Side-chain replacements in a minibinder against a prophage regulatory protein

The target was a prophage regulatory protein, modeled with this sequence: MSQLTTPTTQFTDRLVREAERAKITAVSRTSAWALEKKGLFPKRRKLHADSDRVCWLLSELLDFVKSREVINMERTQ

The starting design was an 85-residue minibinder: SVAEDIRILTELLNLIEAQVEDFVNNGEEITEDDFDDIIAGALMVMESGMSPAEFRRARRIARALRGPLKRTIRRLIRRFKRARQ

Predicted complex (target, then binder):
């Protein structure tokens, strides 16, 4: 609770691992890999310098979610 | 042409290898259920550099060679796991 009284930017960022990343973005592991290779997905980070484990910043995943193109439902015949 | 098919297969194999290497090096478990998705991920990367006709041909090659591609994925997983020891 004390952490909530000293916010730096009005949100709390955190590290997110693969299983949760897939749930947040609705993007499969292989699609995330392909999109990242194309420059269209948040880049992975090492969990720590000597780790094999990868993670993402929550804020970057949320930015990806918010930036999805809105589909125009109106059509001209 | 044979030359076009060899180029497509080579690029497909290179991307499959890069993907498997990445997953193994990042400590991710790869199971048989992932293999079709791994092939699809490689095709997704290739698509942006191809015409629709070229991409249809790439998809046909991948479908025709699905079995051999899966065997290659198995070998790659073993190779990269050994390299990490």
């Amino acid at each position: 609770m004390s952490q909530l009284t000293t916010p730096t930017t009005q949100f709390t960022d955190r590290l997110v691992r693969e299983a949760e990343r897939a749930k947040i973005t609705a993007v499969s592991r292989t699609s995330a890999w392909a999109l990242e290779k194309k420059g269209l997905f948040p880049k992975r980070r090492k969990l720590h310098a000597d780790s094999d484990r990868v993670c993402w910043l929550l804020s970057e995943l949320l930015d990806f979610v918010k930036s999805r193109e809105v589909i125009n439902m109106e059509r001209t015949q | 042409s044979v030359a076009e098919d060899i180029r497509i297969l080579t690029e497909l194999l290179n991307l499959i290898e890069a993907q498997v290497e990445d997953f193994v090096n990042n400590g991710e478990e790869i199971t048989e259920d992932d293999f079709d998705d791994i092939i699809a991920g490689a095709l997704m990367v290739m698509e942006s550099g191809m015409s629709p006709a070229e991409f249809r041909r790439a998809r046909r090659i991948a479908r025709a060679l699905r079995g051999p591609l899966k065997r290659t994925i198995r070998r790659l997983i073993r190779r990269f796991k050994r390299a990490r020891q």

All structures and binding effects described here were computed, and none has been tested by experiment.

With F23Q applied to the first helix of the starting design, binding was predicted to be greatly reduced. The binder's F23 had rested against target residues R29, T30 and W33, whereas the glutamine variant could not be placed on the target with confidence. A polar amide was probably a poor substitute for a broad, nonpolar ring in this patch. The starting sequence remained the working design.

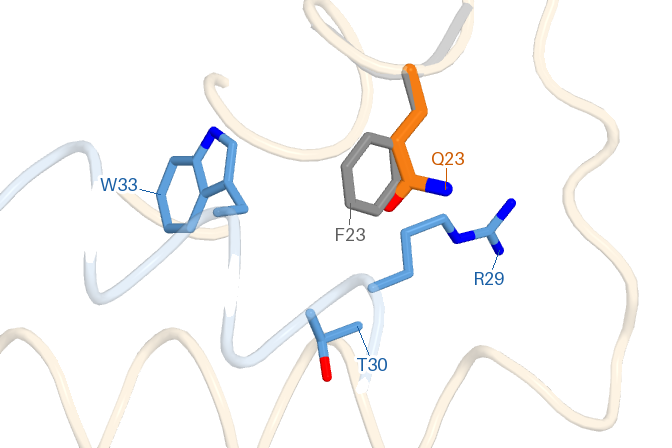
F23Q laid onto the earlier design's pose, with the old side chain in gray, the new one in orange and target residues R29, T30 and W33 in blue. Throughout, dashed lines are the polar contacts of just the one model drawn; some don't hold up in repeat predictions, and the text doesn't count them.

F35H, in the binder's second helix, was modeled as binding-neutral. Neither the phenylalanine nor the histidine kept up any contact with the target, which likely explained why a more polar ring made so little difference. The replacement was not carried forward.

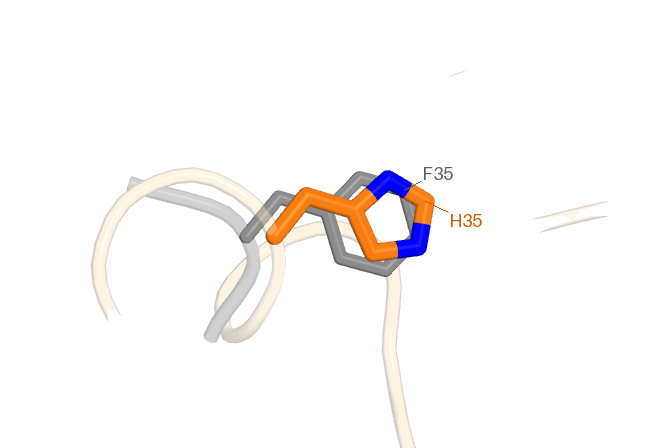
F35H, with no target residue close enough to be drawn.

For G27D, in the loop after the binder's first helix, the predicted outcome was essentially unchanged affinity. The glycine had grazed target residues D52 and R53, and the aspartate only brushed R53. The added negative charge formed no salt bridge with that arginine, and the working design kept its glycine.

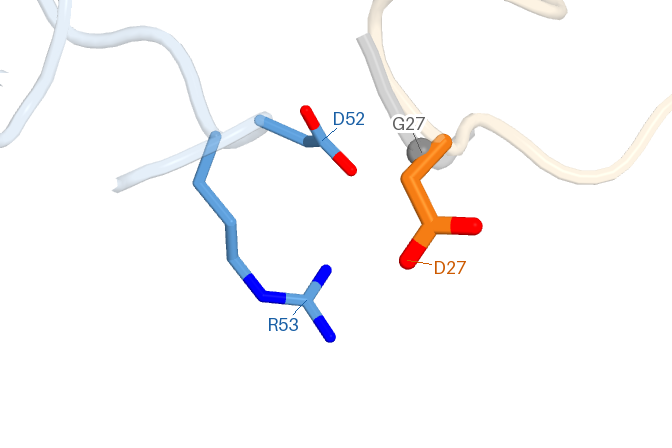
G27D beside target residues D52 and R53.

The binder's third helix was changed by R84N, with no net effect on computed binding. The arginine had formed a salt bridge with target D52, while the asparagine had no lasting contact with the target. That ion pair therefore seemed to contribute little, as is common when charged groups can be solvated by water instead. The variant was set aside.

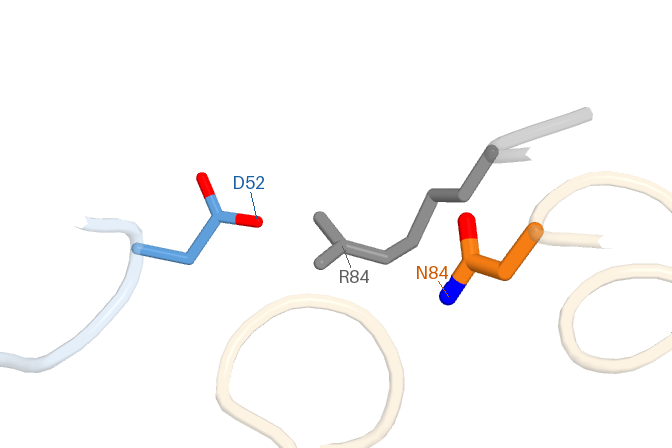
R84N and target residue D52.

With Q19K applied to the first helix, binding was expected to be much weaker. The binder's glutamine had lain against target W33, and with lysine there the complex had no reliably modeled arrangement. Lysine can sit well against an aromatic ring, but here its positive charge may have been costly to bury, or unwelcome near target R29. The working design stayed as it was.

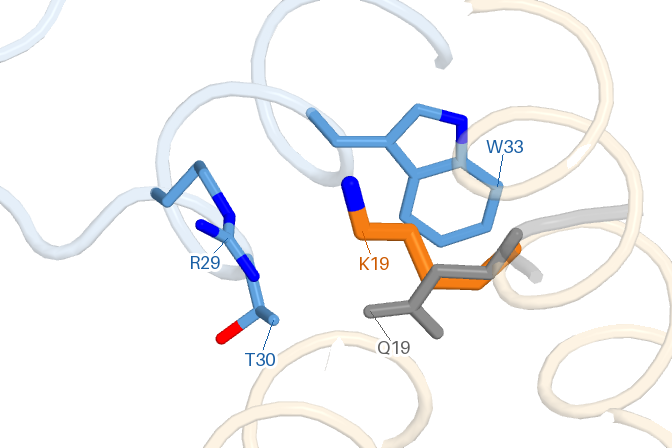
Q19K with target residues R29, T30 and W33.

D37F, in the second helix, was a large loss for predicted binding. The binder's aspartate had sat against target T30 and shared a backbone hydrogen bond with it. The phenylalanine variant gave no trustworthy docking, so its contacts could not be read. Plausibly the bulky ring did not fit where a short polar residue had approached the target so closely. The aspartate was retained.

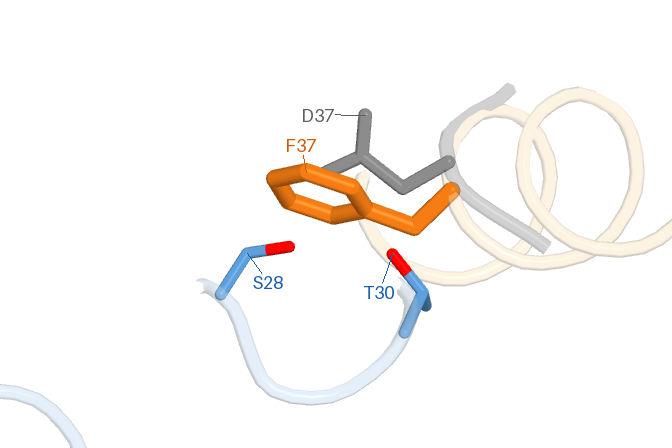
D37F laid onto the earlier design's pose, with target residues S28 and T30.

For R84K, in the third helix, the prediction was no appreciable change in affinity. Lysine preserved the positive charge, but the arginine's salt bridge with target D52 dwindled to a glancing contact. As with asparagine, giving up the bridge appeared to cost little, and the replacement was not adopted.

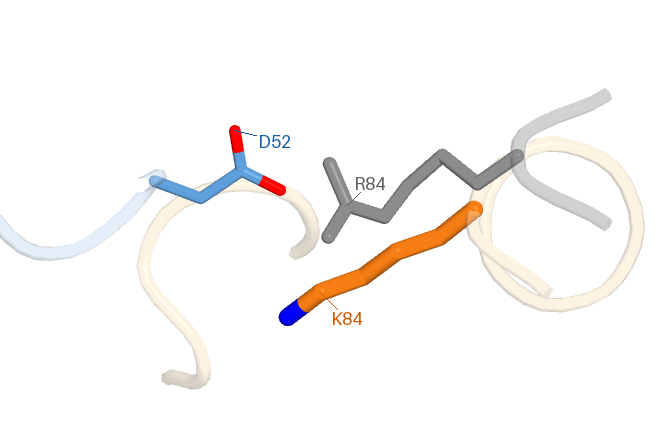
R84K and target residue D52.

The end of the binder's first helix was changed by N26D, and modeled binding stayed about level. Like the asparagine, the aspartate leaned on target V54, and it added a salt bridge with target R44. Elsewhere, binder D22 settled against R44 and binder E28 against target E18. These additions brought no evident benefit, perhaps because R44 already had an acidic partner in D22. The working design kept N26.

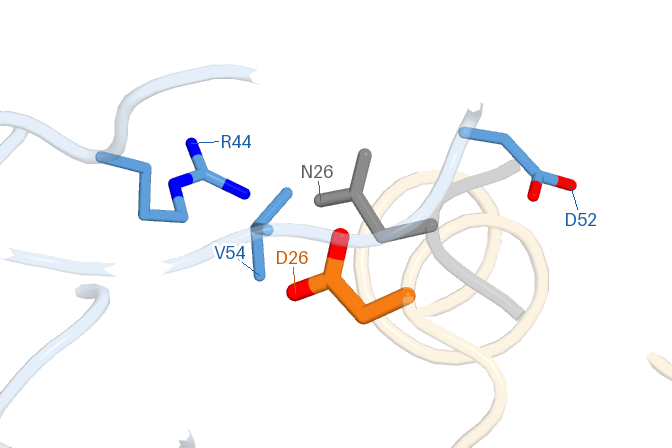
N26D among target residues R44, D52 and V54.

With F55Y applied to the third helix, binding was predicted to be maintained. This binder position had no steady contact with the target before or after the replacement, so the added hydroxyl presumably had nothing to offer the interface. The variant was not taken further.

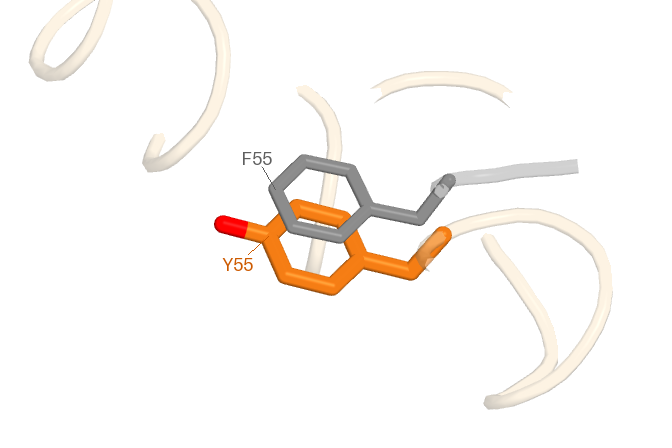
F55Y, with no target residue near enough to be shown.

L15E, in the first helix, was a loss for computed binding. The leucine had only skimmed target W33, whereas the glutamate formed a salt bridge with target K37. Binder E28 also came against target E18, and the bridge between binder R84 and target D52 disappeared, although earlier variants had lost that bridge without penalty. The contacts did not readily explain the decline. One possibility was that a nonpolar neighbor for W33 was worth more than an ion pair with K37. Leucine stayed.

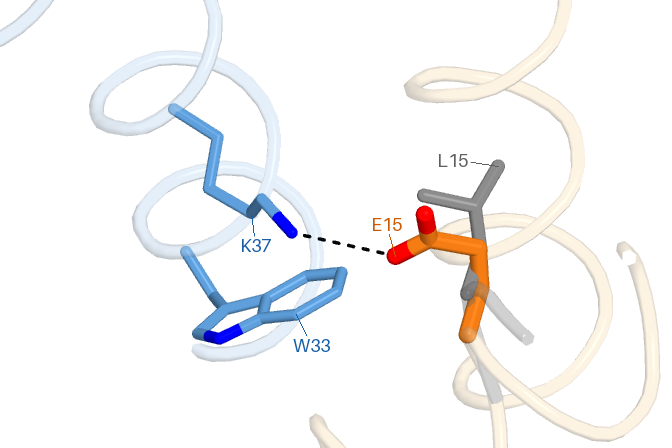
L15E with target residues W33 and K37.

For G27E, in the binder's loop, the expected affinity was about the same. Where the glycine had been in marginal contact with target D52 and R53, glutamate made the salt bridge with R53 that the shorter aspartate had not. The cost of desolvating and ordering flexible side chains may have offset the attraction. Glycine was again kept.

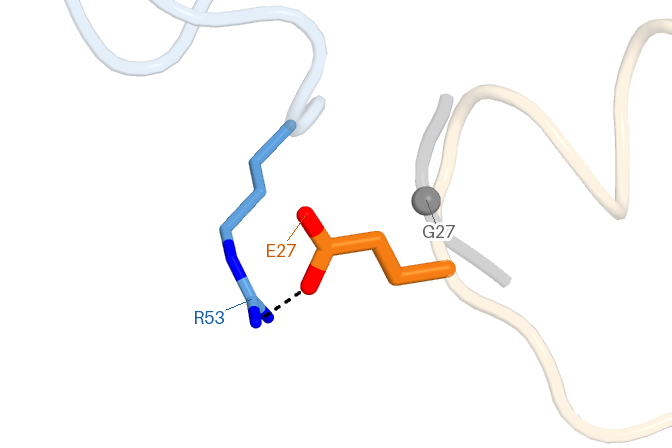
G27E and target residue R53.

The binder was changed by R84S, and no net effect on predicted binding followed. The small serine gave up the salt bridge with target D52 and found no stable partner of its own. Since asparagine, lysine and serine all fared about as well as arginine, this end of the third helix appeared to matter little to the interface. The working design was unchanged.

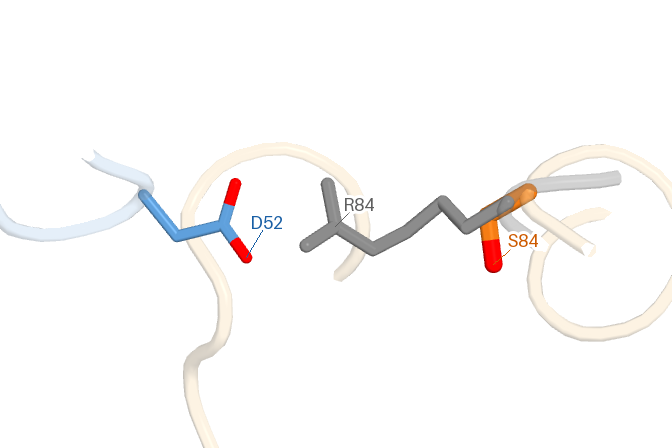
R84S and target residue D52.

With Q19M applied to the first helix, binding was predicted to be enhanced. The glutamine had rested on target W33, while the methionine lay against both W33 and T30, and the neighboring binder residue A18 also came into contact with W33. A flexible, nonpolar side chain of similar length probably suited the tryptophan ring and the threonine methyl group better than an amide did. That reading also fitted the lysine variant, since the predictions improved from charged to neutral polar to hydrophobic at this position. Q19M became part of the working design.

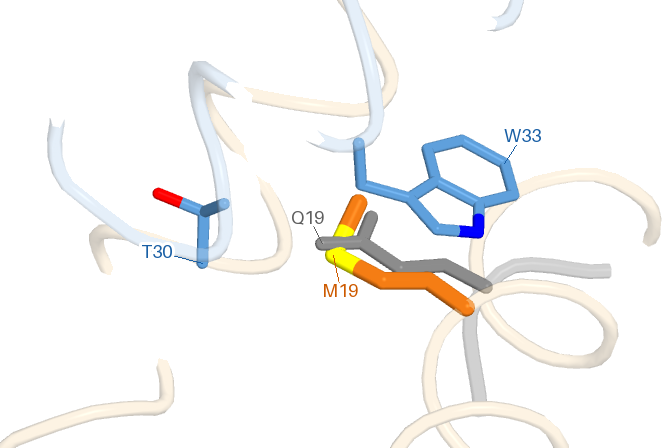
Q19M with target residues T30 and W33.

A18G, made on the design carrying Q19M, was a gain for modeled binding. The binder's alanine had pressed against target W33, which the glycine scarcely reached. Farther along the chain, binder N26 gained a hydrogen bond to the backbone of target V54, and binder E28 settled against target R29. Glycine usually destabilizes a helix, and less local contact would not by itself explain a gain. Removing the methyl group may have let the first helix seat itself a little differently, allowing those more distant interactions. The replacement was kept, so the working design carried A18G/Q19M.

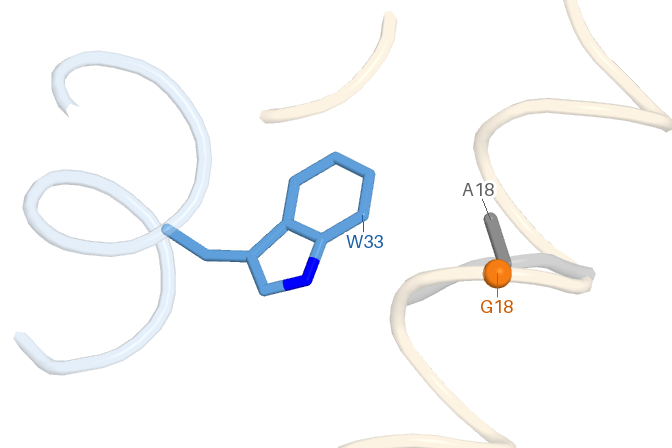
A18G and target residue W33.

For S48D, in the second helix, the predicted affinity was about equal to that of the new working design. The serine had lightly touched target K38, and the aspartate both lay against that lysine and formed a salt bridge with it. As at binder positions 26 and 27, an added ion pair did not translate into an advantage. Serine was retained.

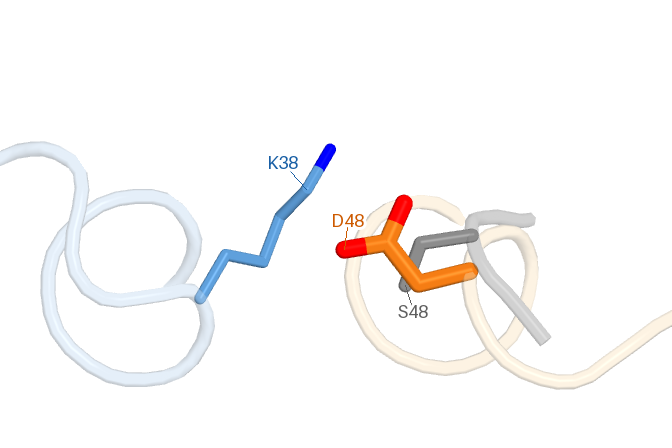
S48D and target residue K38.

The binder's loop was changed by I30V, which left computed binding much as it had been. Isoleucine and valine each made only slight contact with target R29, so shortening the branched side chain by a carbon apparently removed nothing important. The working design kept its isoleucine.

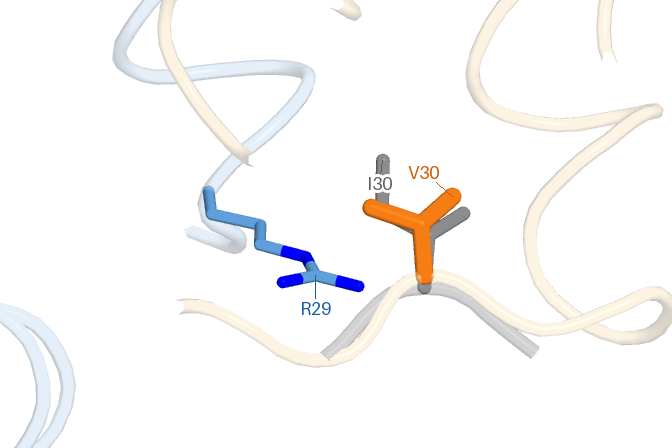
I30V and target residue R29.

With V45L applied to the second helix, binding was expected to be sharply reduced. The binder's valine had fitted against target A34 and K37. Leucine still met K37 and reached target W33 and K38, but it lost the contact with A34. Both side chains are hydrophobic, so shape was the likelier cause: the compact valine could sit close to the small alanine, while the longer leucine may have held the helices apart. The replacement was dropped.

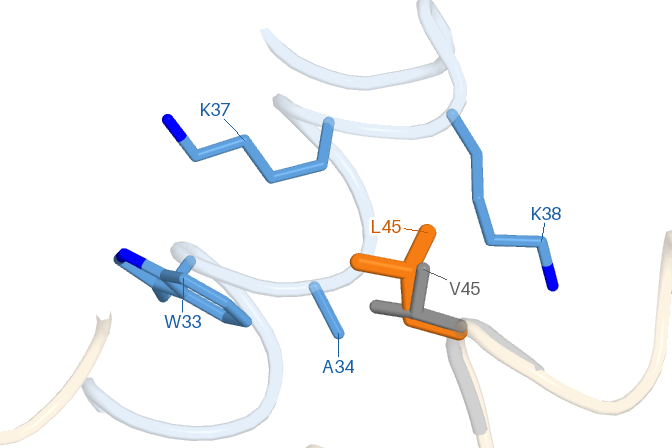
V45L among target residues W33, A34, K37 and K38.

The best design overall carried A18G/Q19M. It had a confidently modeled interface and was predicted to bind far better than the starting design.

Its sequence was: SVAEDIRILTELLNLIEGMVEDFVNNGEEITEDDFDDIIAGALMVMESGMSPAEFRRARRIARALRGPLKRTIRRLIRRFKRARQ

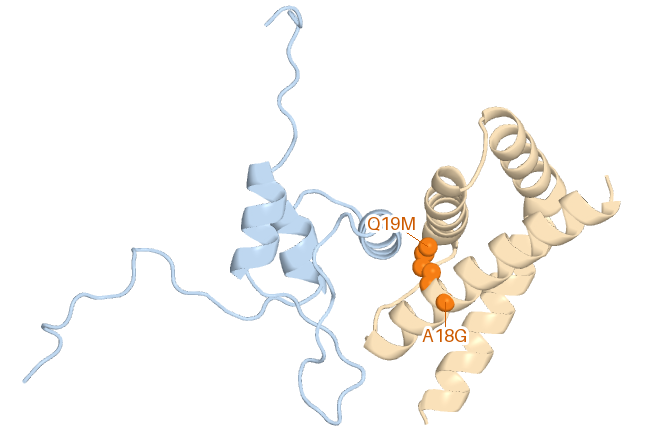
The whole final complex, with the target in pale blue, the binder in pale orange and the side chains that differ from the start as orange spheres.

Taken together, the predictions favored a binder that covered target T30 and W33 with well-fitted nonpolar side chains. On the binder's first helix, that meant methionine at position 19, the aromatic F23, which also met target R29, and leucine at position 15. Glycine was preferred to alanine at position 18, though it was tried only alongside M19. On the second helix, the predictions favored the compact V45 against target A34 and K37 and the short, polar D37 against target T30. Binder M44 extended the interface over target S31, A34 and L35, but was never varied.

Polar contacts surrounded this center in the final model. Binder D22 hydrogen-bonded to target W33 and paired with target R44, while binder N26 hydrogen-bonded to the target loop at R53 and V54. Target R29 was held by salt bridges from binder E28 and D34 and by a backbone hydrogen bond with binder E29. Of these binder positions only 26 was varied, and it tolerated aspartate, so the case for acidic residues at the others rested on the structures alone.

The predictions argued against lysine at binder position 19, glutamate at 15, a polar amide in place of the ring at 23, and added bulk at 37 or 45. They were largely indifferent to the replacements tried at 26, 27, 30, 35, 48, 55 and 84, and gave no reward for new salt bridges to target K37, K38, R44 or R53. What they favored most was a close hydrophobic fit around target W33, with enough room for the binder's helices to settle against it.